Reading the interface between a minibinder and a Glycomyces PH domain-containing protein

The surface this binder covers has a largely nonpolar helix near the start of the target chain and, beside it, a group of strands bearing both hydrophobic residues and arginines. The target is a PH domain-containing protein from Glycomyces, possibly a single domain of it, and the binder is a 75-residue helical minibinder. Every structure here is computed, and each verdict on binding comes from a modelled interface, not a measurement.

Target sequence: MNPLQRLMYGTARLPEGLRDSLRSEGIVLLAEALPGTVTFRRLKMPGQHASWKRTGIVATVALSAKRFVVYARRFKHIDVPVTEMNRYSVTAAERRPNQLAVTYDLGVTHPDWSGEVELRLRTDQAARITDLLRRYPQSHTP

Starting binder: MSAEKVFKELMKKLYKELKKEDKKEAKLFKKFDKLNEKKYKDILNNNEVKSDKELKKRKEKYVLEFFAFKDDAED

Predicted starting complex, target first:
């Protein structure tokens, strides 16, 4: 872990309750304190509009037997069952060697909001995460 | 010691540690740091004396700006 990740580690620490629940579910993969960015596109929410905004983050990616979780700076960006990723419009795949791209649509969880959120996270586990997520059958919404 | 000097020394120390573990990233960090030296004063709120906790938050913010710089620099 390089010095920048060590400095930032605490900002991406999973809350104790979330960590405990993931552990009880069976952790398949845990990638902590990944440096990267979050990009908001076409953001519309109460009191805020932005066509484009990018900021740095440090995020933790967790895959349990039941769900896929992405957590950063006291915020759960993603917390969805592994079989429901298509239903919730969540994508996660390696975009470049050692870089995972995770996207979701704010309008799915907040009907009155809109915008695309993209996290780009640097990890040597990007290909592994991509492969694991592709193995889960995806249920169809009614 | 002035706020600017304090932060400059901290960034020099961080660069040296990073260089030992990741020369490519250290090179990018040095470039970023040169482009952003004017921010040191703002980061430390000018001459305000800082707690260790507040200083850590400001270092973290600067590092997050570096992470955005890296992504912006990619094609």
């Amino acid at each position: 872990m390089n010095p920048l990740q060590r400095l930032m580690y605490g900002t991406a620490r999973l809350p104790e309750g979330l960590r405990d629940s993931l552990r009880s579910e069976g952790i398949v993969l845990l990638a902590e304190a990944l440096p990267g960015t979050v990009t908001f596109r076409r953001l519309k929410m109460p009191g805020q509009h932005a066509s484009w905004k990018r900021t740095g983050i440090v995020a933790t990616v967790a895959l349990s037997a039941k769900r896929f979780v992405v957590y950063a700076r006291r915020f759960k960006h993603i917390d969805v069952p592994v079989t429901e990723m298509n239903r919730y419009s969540v994508t996660a795949a390696e975009r470049r060697p050692n870089q995972l791209a995770v996207t979701y649509d704010l309008g799915v969880t907040h009907p009155d909001w809109s915008g695309e959120v993209e996290l780009r996270l640097r990890t040597d586990q990007a290909a592994r995460i991509t492969d694991l997520l592709r193995r889960y059958p995806q249920s169809h919404t009614p | 010691m002035s706020a600017e000097k304090v932060f400059k020394e901290l960034m020099k120390k961080l660069y040296k540690e990073l260089k030992k573990e990741d020369k490519k990233e250290a090179k990018l960090f040095k470039k970023f740091d040169k482009l952003n030296e004017k921010k040191y004063k703002d980061i430390l709120n000018n001459n305000e004396v800082k707690s260790d906790k507040e200083l850590k938050k400001r270092k973290e913010k600067y590092v997050l700006e570096f992470f955005a710089f890296k992504d912006d620099a990619e094609d």

At the outset, binder helices 1 and 2 meet target N2, P3, L4 and R6. Helix 3 runs from target L7 and M8 across the strands, ending in acidic residues that pair with target R54, R96 and R122. Each trial modifies the current lead, the best design so far, and is compared with it. Residues belong to the binder unless marked as the target's.

Trial 1. What follows from combining L14F in helix 1 with F67M in helix 3?

Prediction: The design ranks lower. F14 keeps the leucine's contact with target L4 and adds target P3. M67 still touches target L4 and P35 but trades target V58 for G56 and I57, while binder L18 loses target N2 and L4. The rearranged packing may fit less well, though neither substitution can be blamed alone.

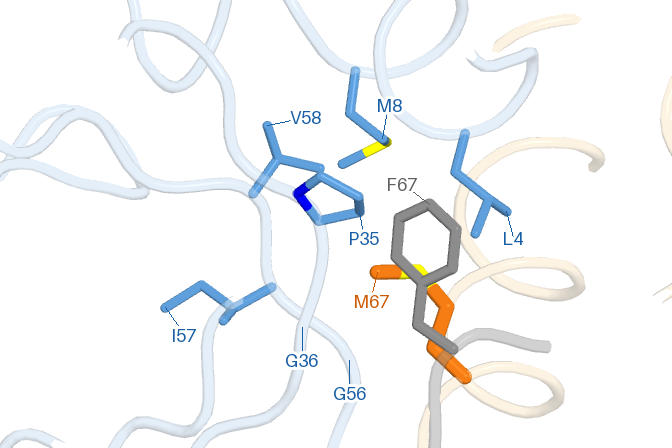
F67M near target L4, P35 and V58, with the old side chain gray, the new one orange and target residues blue. In every panel, a dashed line is a polar contact in that particular model; only those that persist from model to model count as bonds in the text.

Trial 2. How does the starting design respond to L64F in helix 3?

Prediction: It is far less likely to bind, by the model. L64 lies against target M8, G56 and I57, bridging helix and strand, whereas the variant cannot be placed reliably. An aromatic ring may be too bulky for this junction.

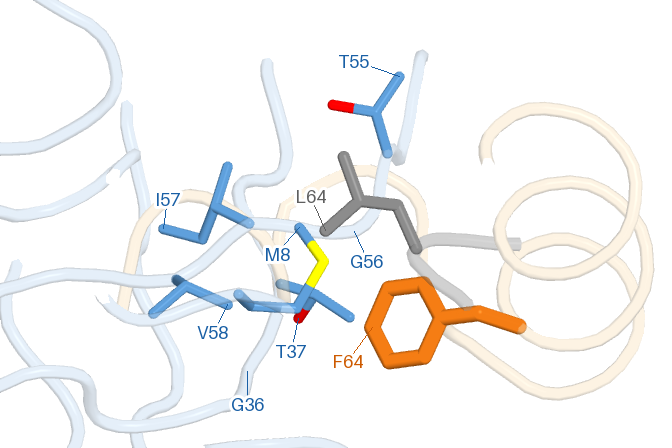
L64F superimposed on the earlier pose, near target M8, G56 and I57.

Trial 3. What does F67Y, which adds a hydroxyl to a ring in helix 3, do?

Prediction: It is expected to enhance affinity, and the variant becomes the current lead. Y67 retains target P35 and V58 and gives up target L4. Elsewhere, D22 gains a hydrogen bond to target N2, K59 reaches target L7, and D71 forms a salt bridge with target R54. Tyrosine plausibly preserves the ring's packing while letting the binder settle differently.

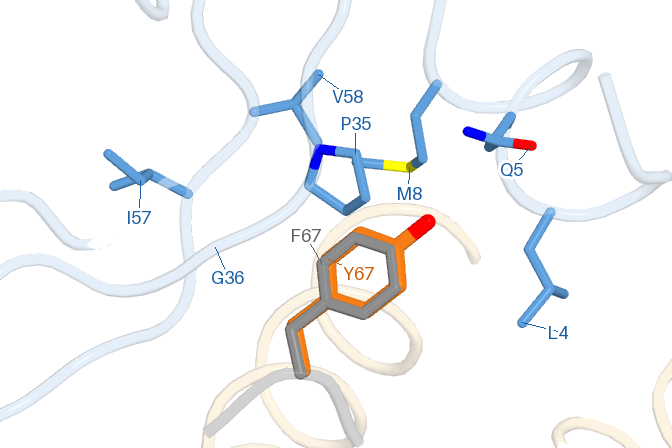
F67Y among target L4, P35 and V58.

Trial 4. With Y67 in place, what is the effect of the charge reversal E60K in helix 3?

Prediction: The design ranks far lower. E60 rests against target M8 and T11, and the variant has no dependable bound arrangement. Since the glutamate has no salt bridge to the target, its contacts do not readily explain the drop.

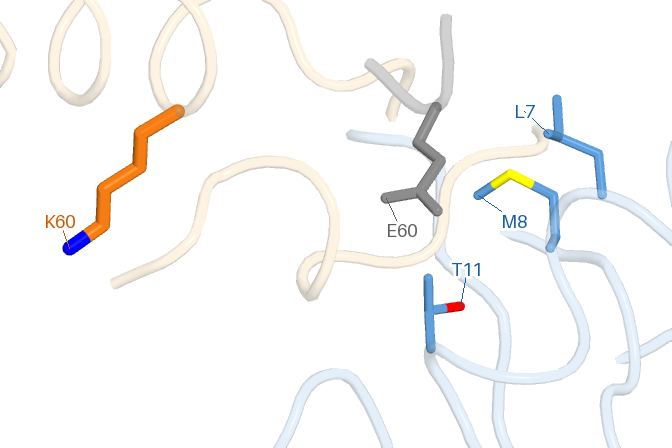
E60K overlaid on the earlier pose, beside target L7, M8 and T11.

Trial 5. How does Y67L in helix 3 compare with the current lead?

Prediction: It is expected to be a weaker binder. Leucine holds target P35 but loses target V58, and the bond from D22 to target N2 disappears. Methionine also misses target V58, suggesting that an aromatic ring spans this patch better.

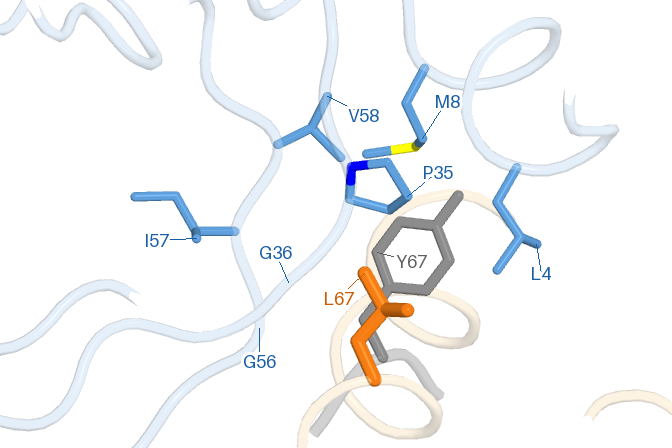
Y67L near target P35, I57 and V58.

Trial 6. What happens when F29Y in helix 2 accompanies E74D in helix 3?

Prediction: The pair is predicted to be strongly deleterious. In the current lead, F29 only grazes target L4, while E74 makes a backbone hydrogen bond to target R96 and a salt bridge with target R122. The variant's placement is uncertain. A shorter acid might lack reach, or the added hydroxyl might disturb the binder's own packing.

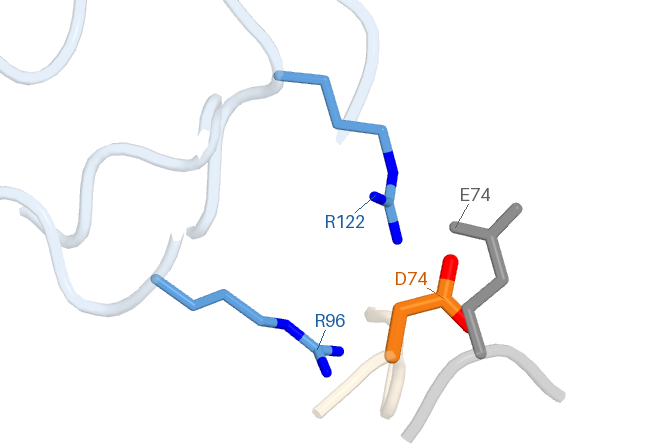
E74D laid onto the earlier pose, with target R96 and R122.

Trial 7. Where does F66V in helix 3 leave the design?

Prediction: It ranks far lower. F66 sits against target L4, and with valine no convincing complex emerges. The small, branched side chain may cover that leucine poorly, and it is also less suited to a helix.

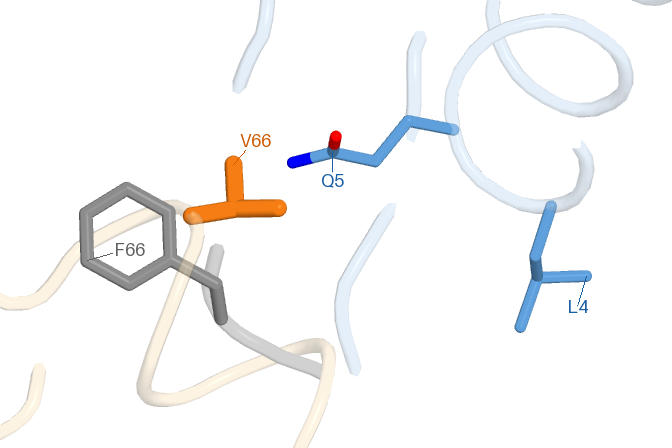
F66V beside target L4 and Q5.

Trial 8. What comes of D71L, late in helix 3?

Prediction: The substitution is predicted to be about neutral and is not carried forward. D71 hydrogen-bonds to target T37 and Q99 and pairs with target R54, R120 and R122. Leucine instead lies against target G36, T37 and R120. Nonpolar packing may offset the lost polar bonds, which must compete with water.

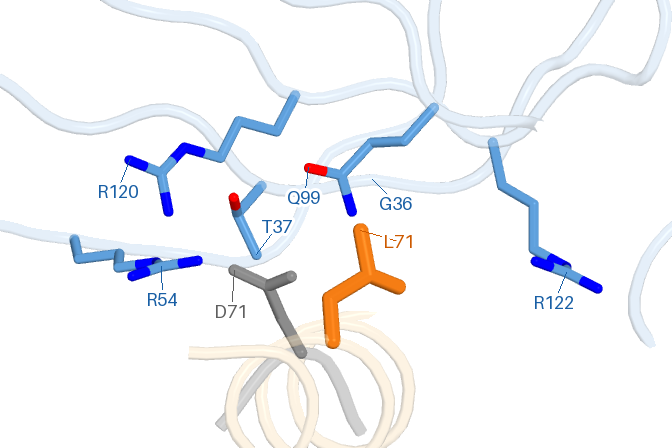
D71L among target G36, T37, R54, Q99, R120 and R122.

Trial 9. How does E25Q, from acid to amide in helix 2, fare?

Prediction: It is expected to reduce affinity greatly. E25 hydrogen-bonds to target N2 and touches target L4. Glutamine makes no lasting contact, and D22 also loses its bond to target N2. As the side chains are similar in size, the carboxylate itself seems to matter.

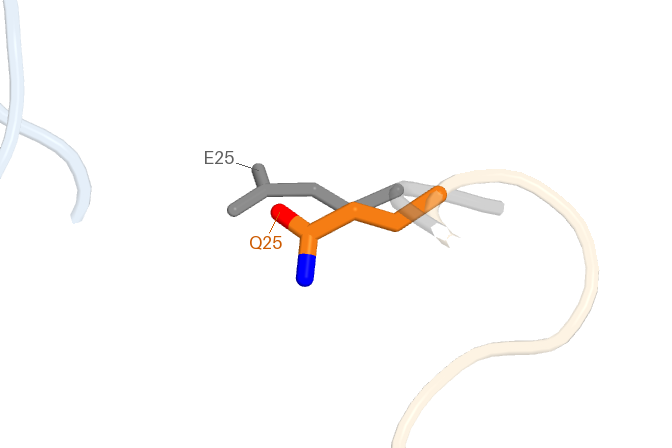
E25Q, with the previous binder superimposed on the new pose.

Trial 10. What about E21Q in helix 1 together with E25D in helix 2?

Prediction: By the model, this design is less likely to bind. Position 21 gives up target P3 and a salt bridge with target R6, touching target N2 instead. D25 has no persistent partner, and the D22 hydrogen bond is again lost. Charge without glutamate's length may be insufficient at 25, but E21Q clouds that reading.

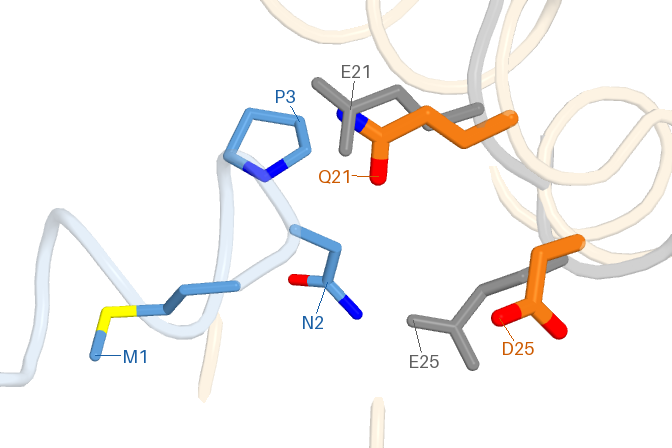
E21Q and E25D near target M1, N2 and P3, with the previous binder laid onto the new pose.

Trial 11. What results from F29M in helix 2 plus E60V in helix 3?

Prediction: A much weaker binder is expected. Beforehand, F29 brushes target L4 and E60 meets target M8 and T11. Afterwards, the complex is too uncertain for contacts to be read. Altered internal packing or a less stable helix could be responsible.

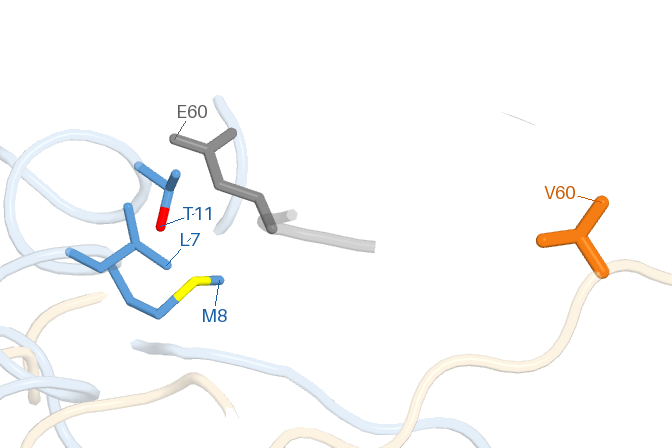
E60V overlaid on the earlier pose, near target L7, M8 and T11.

Trial 12. How does the current lead take A68V in helix 3?

Prediction: The change is predicted to be highly deleterious. A68 nestles against target T55, and the valine variant finds no reliable position on the target. The helix probably passes too close to the strand to admit a branched side chain.

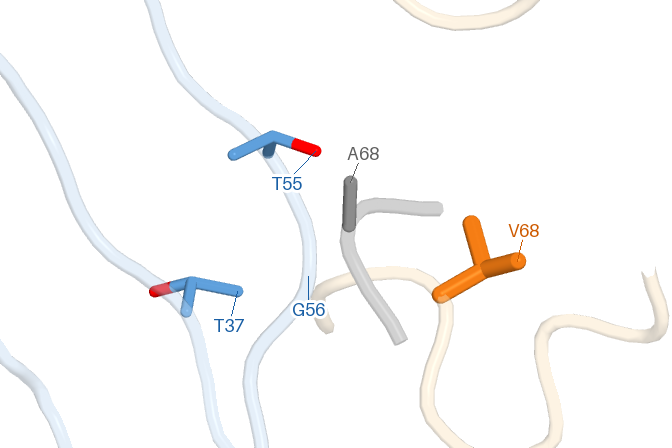
A68V beside target T37, T55 and G56.

Trial 13. What is the effect of L64D in helix 3?

Prediction: The design ranks far lower. Aspartate keeps target G56 but loses target M8 and I57, hydrophobic partners poorly matched to a charge. Taken with L64F, this suggests that both shape and nonpolar character count here.

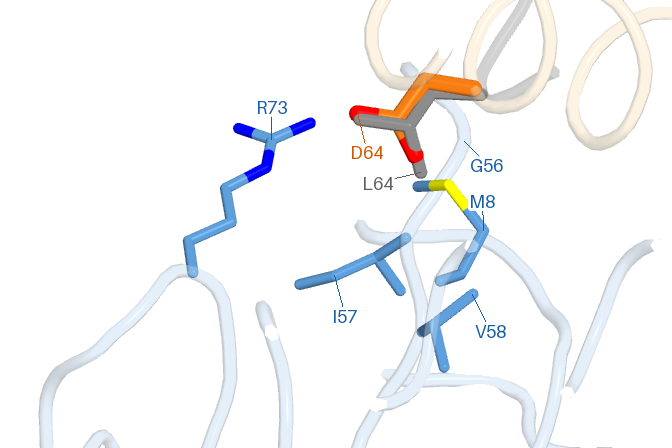
L64D near target M8, G56 and I57.

Trial 14. What do E21L and E25L, in helices 1 and 2, do together?

Prediction: They are expected to reduce affinity sharply. L21 touches target N2 in place of target P3 and R6, L25 has no stable contact, and both E25's and D22's hydrogen bonds to target N2 are gone. New contacts, including a salt bridge from E17 to target R6, apparently cannot replace this polar network.

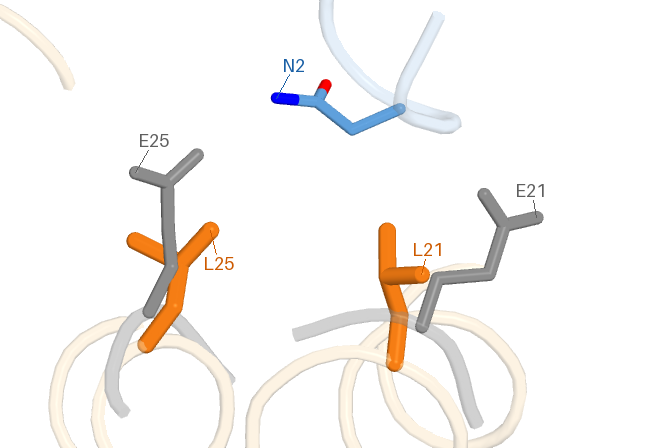
E21L and E25L near target N2, with the previous binder overlaid on the new pose.

Trial 15. What happens when N45E, in a loop, is combined with E60K in helix 3?

Prediction: The design is more likely to bind, by the model, and becomes the current lead. Position 45 has no regular contact with the target before or after. K60 lies along target L7 and M8, where E60 meets target M8 and T11, and lysine's long hydrocarbon stem may suit that surface. Because E60K alone ranks far lower, N45E makes the difference when K60 is present. The contacts do not show why, though charge balance within the binder is one possibility, and N45E is untested alone.

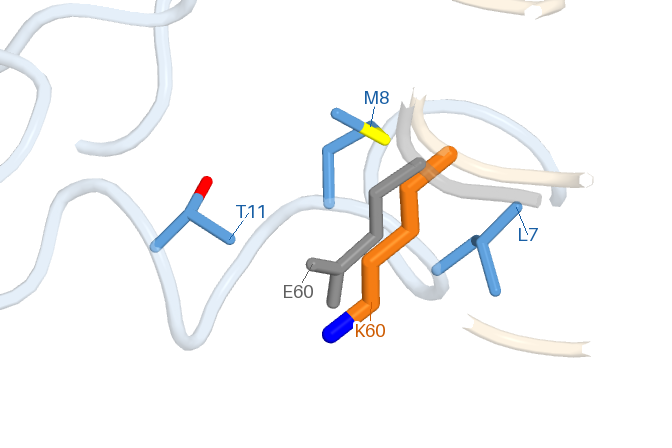
E60K beside target L7, M8 and T11.

Trial 16. With E45, K60 and Y67 in place, how do F66R and D72V in helix 3 fare?

Prediction: This variant ranks far lower. In the current lead, F66 covers target L4 and D72 pairs with target R54, while the variant yields no trustworthy complex. Either a charge beside the leucine or the loss of the acid could contribute.

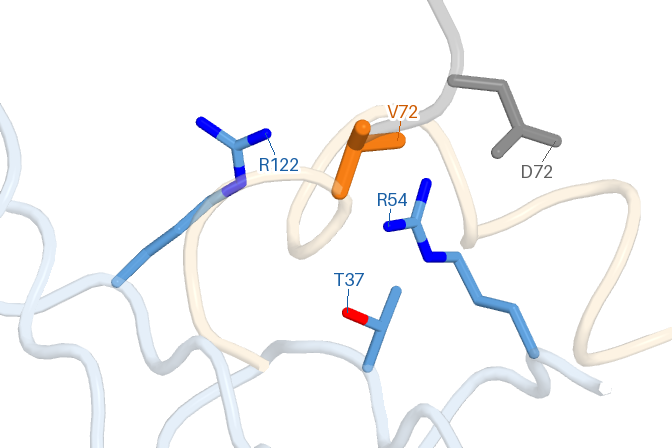
D72V superimposed on the earlier pose, with target T37, R54 and R122.

The best design overall comes from trial 15 and carries N45E, E60K and F67Y. It is expected to be a far stronger binder than the starting design, and its interface is modelled with confidence.

Final binder: MSAEKVFKELMKKLYKELKKEDKKEAKLFKKFDKLNEKKYKDILENNEVKSDKELKKRKKKYVLEFYAFKDDAED

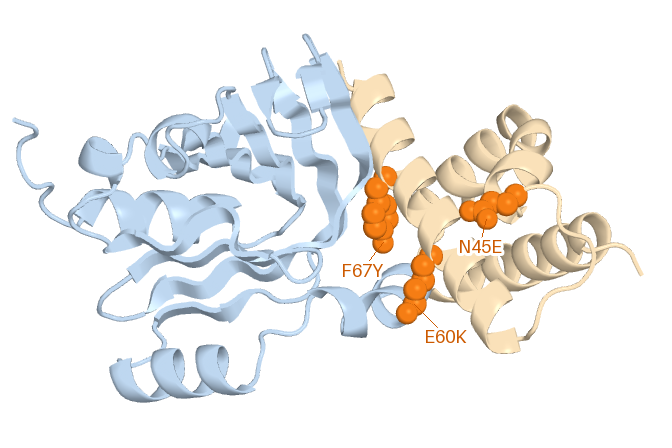
The whole final complex, with the target pale blue, the binder pale orange and the side chains changed from the start as orange spheres.

Against this target, the predictions favor a closely fitted, mostly nonpolar face on helix 3. That means leucine at 64 against target M8 and I57, phenylalanine at 66 against target L4, an aromatic ring at 67, preferably tyrosine, across target P35 and V58, and a small alanine at 68 opposite target T55. Lysine at 60 is favored only alongside E45.

Around that face, they favor glutamate at 25 for target N2 and, on the less direct evidence of paired substitutions, E21 for target R6, D72 for target R54 and E74 for target R96 and R122. Position 71 accepts either aspartate or leucine. The predictions argue against extra bulk or negative charge at 64, valine at 66 or 68, removal of the ring at 67, and neutral replacements for E25.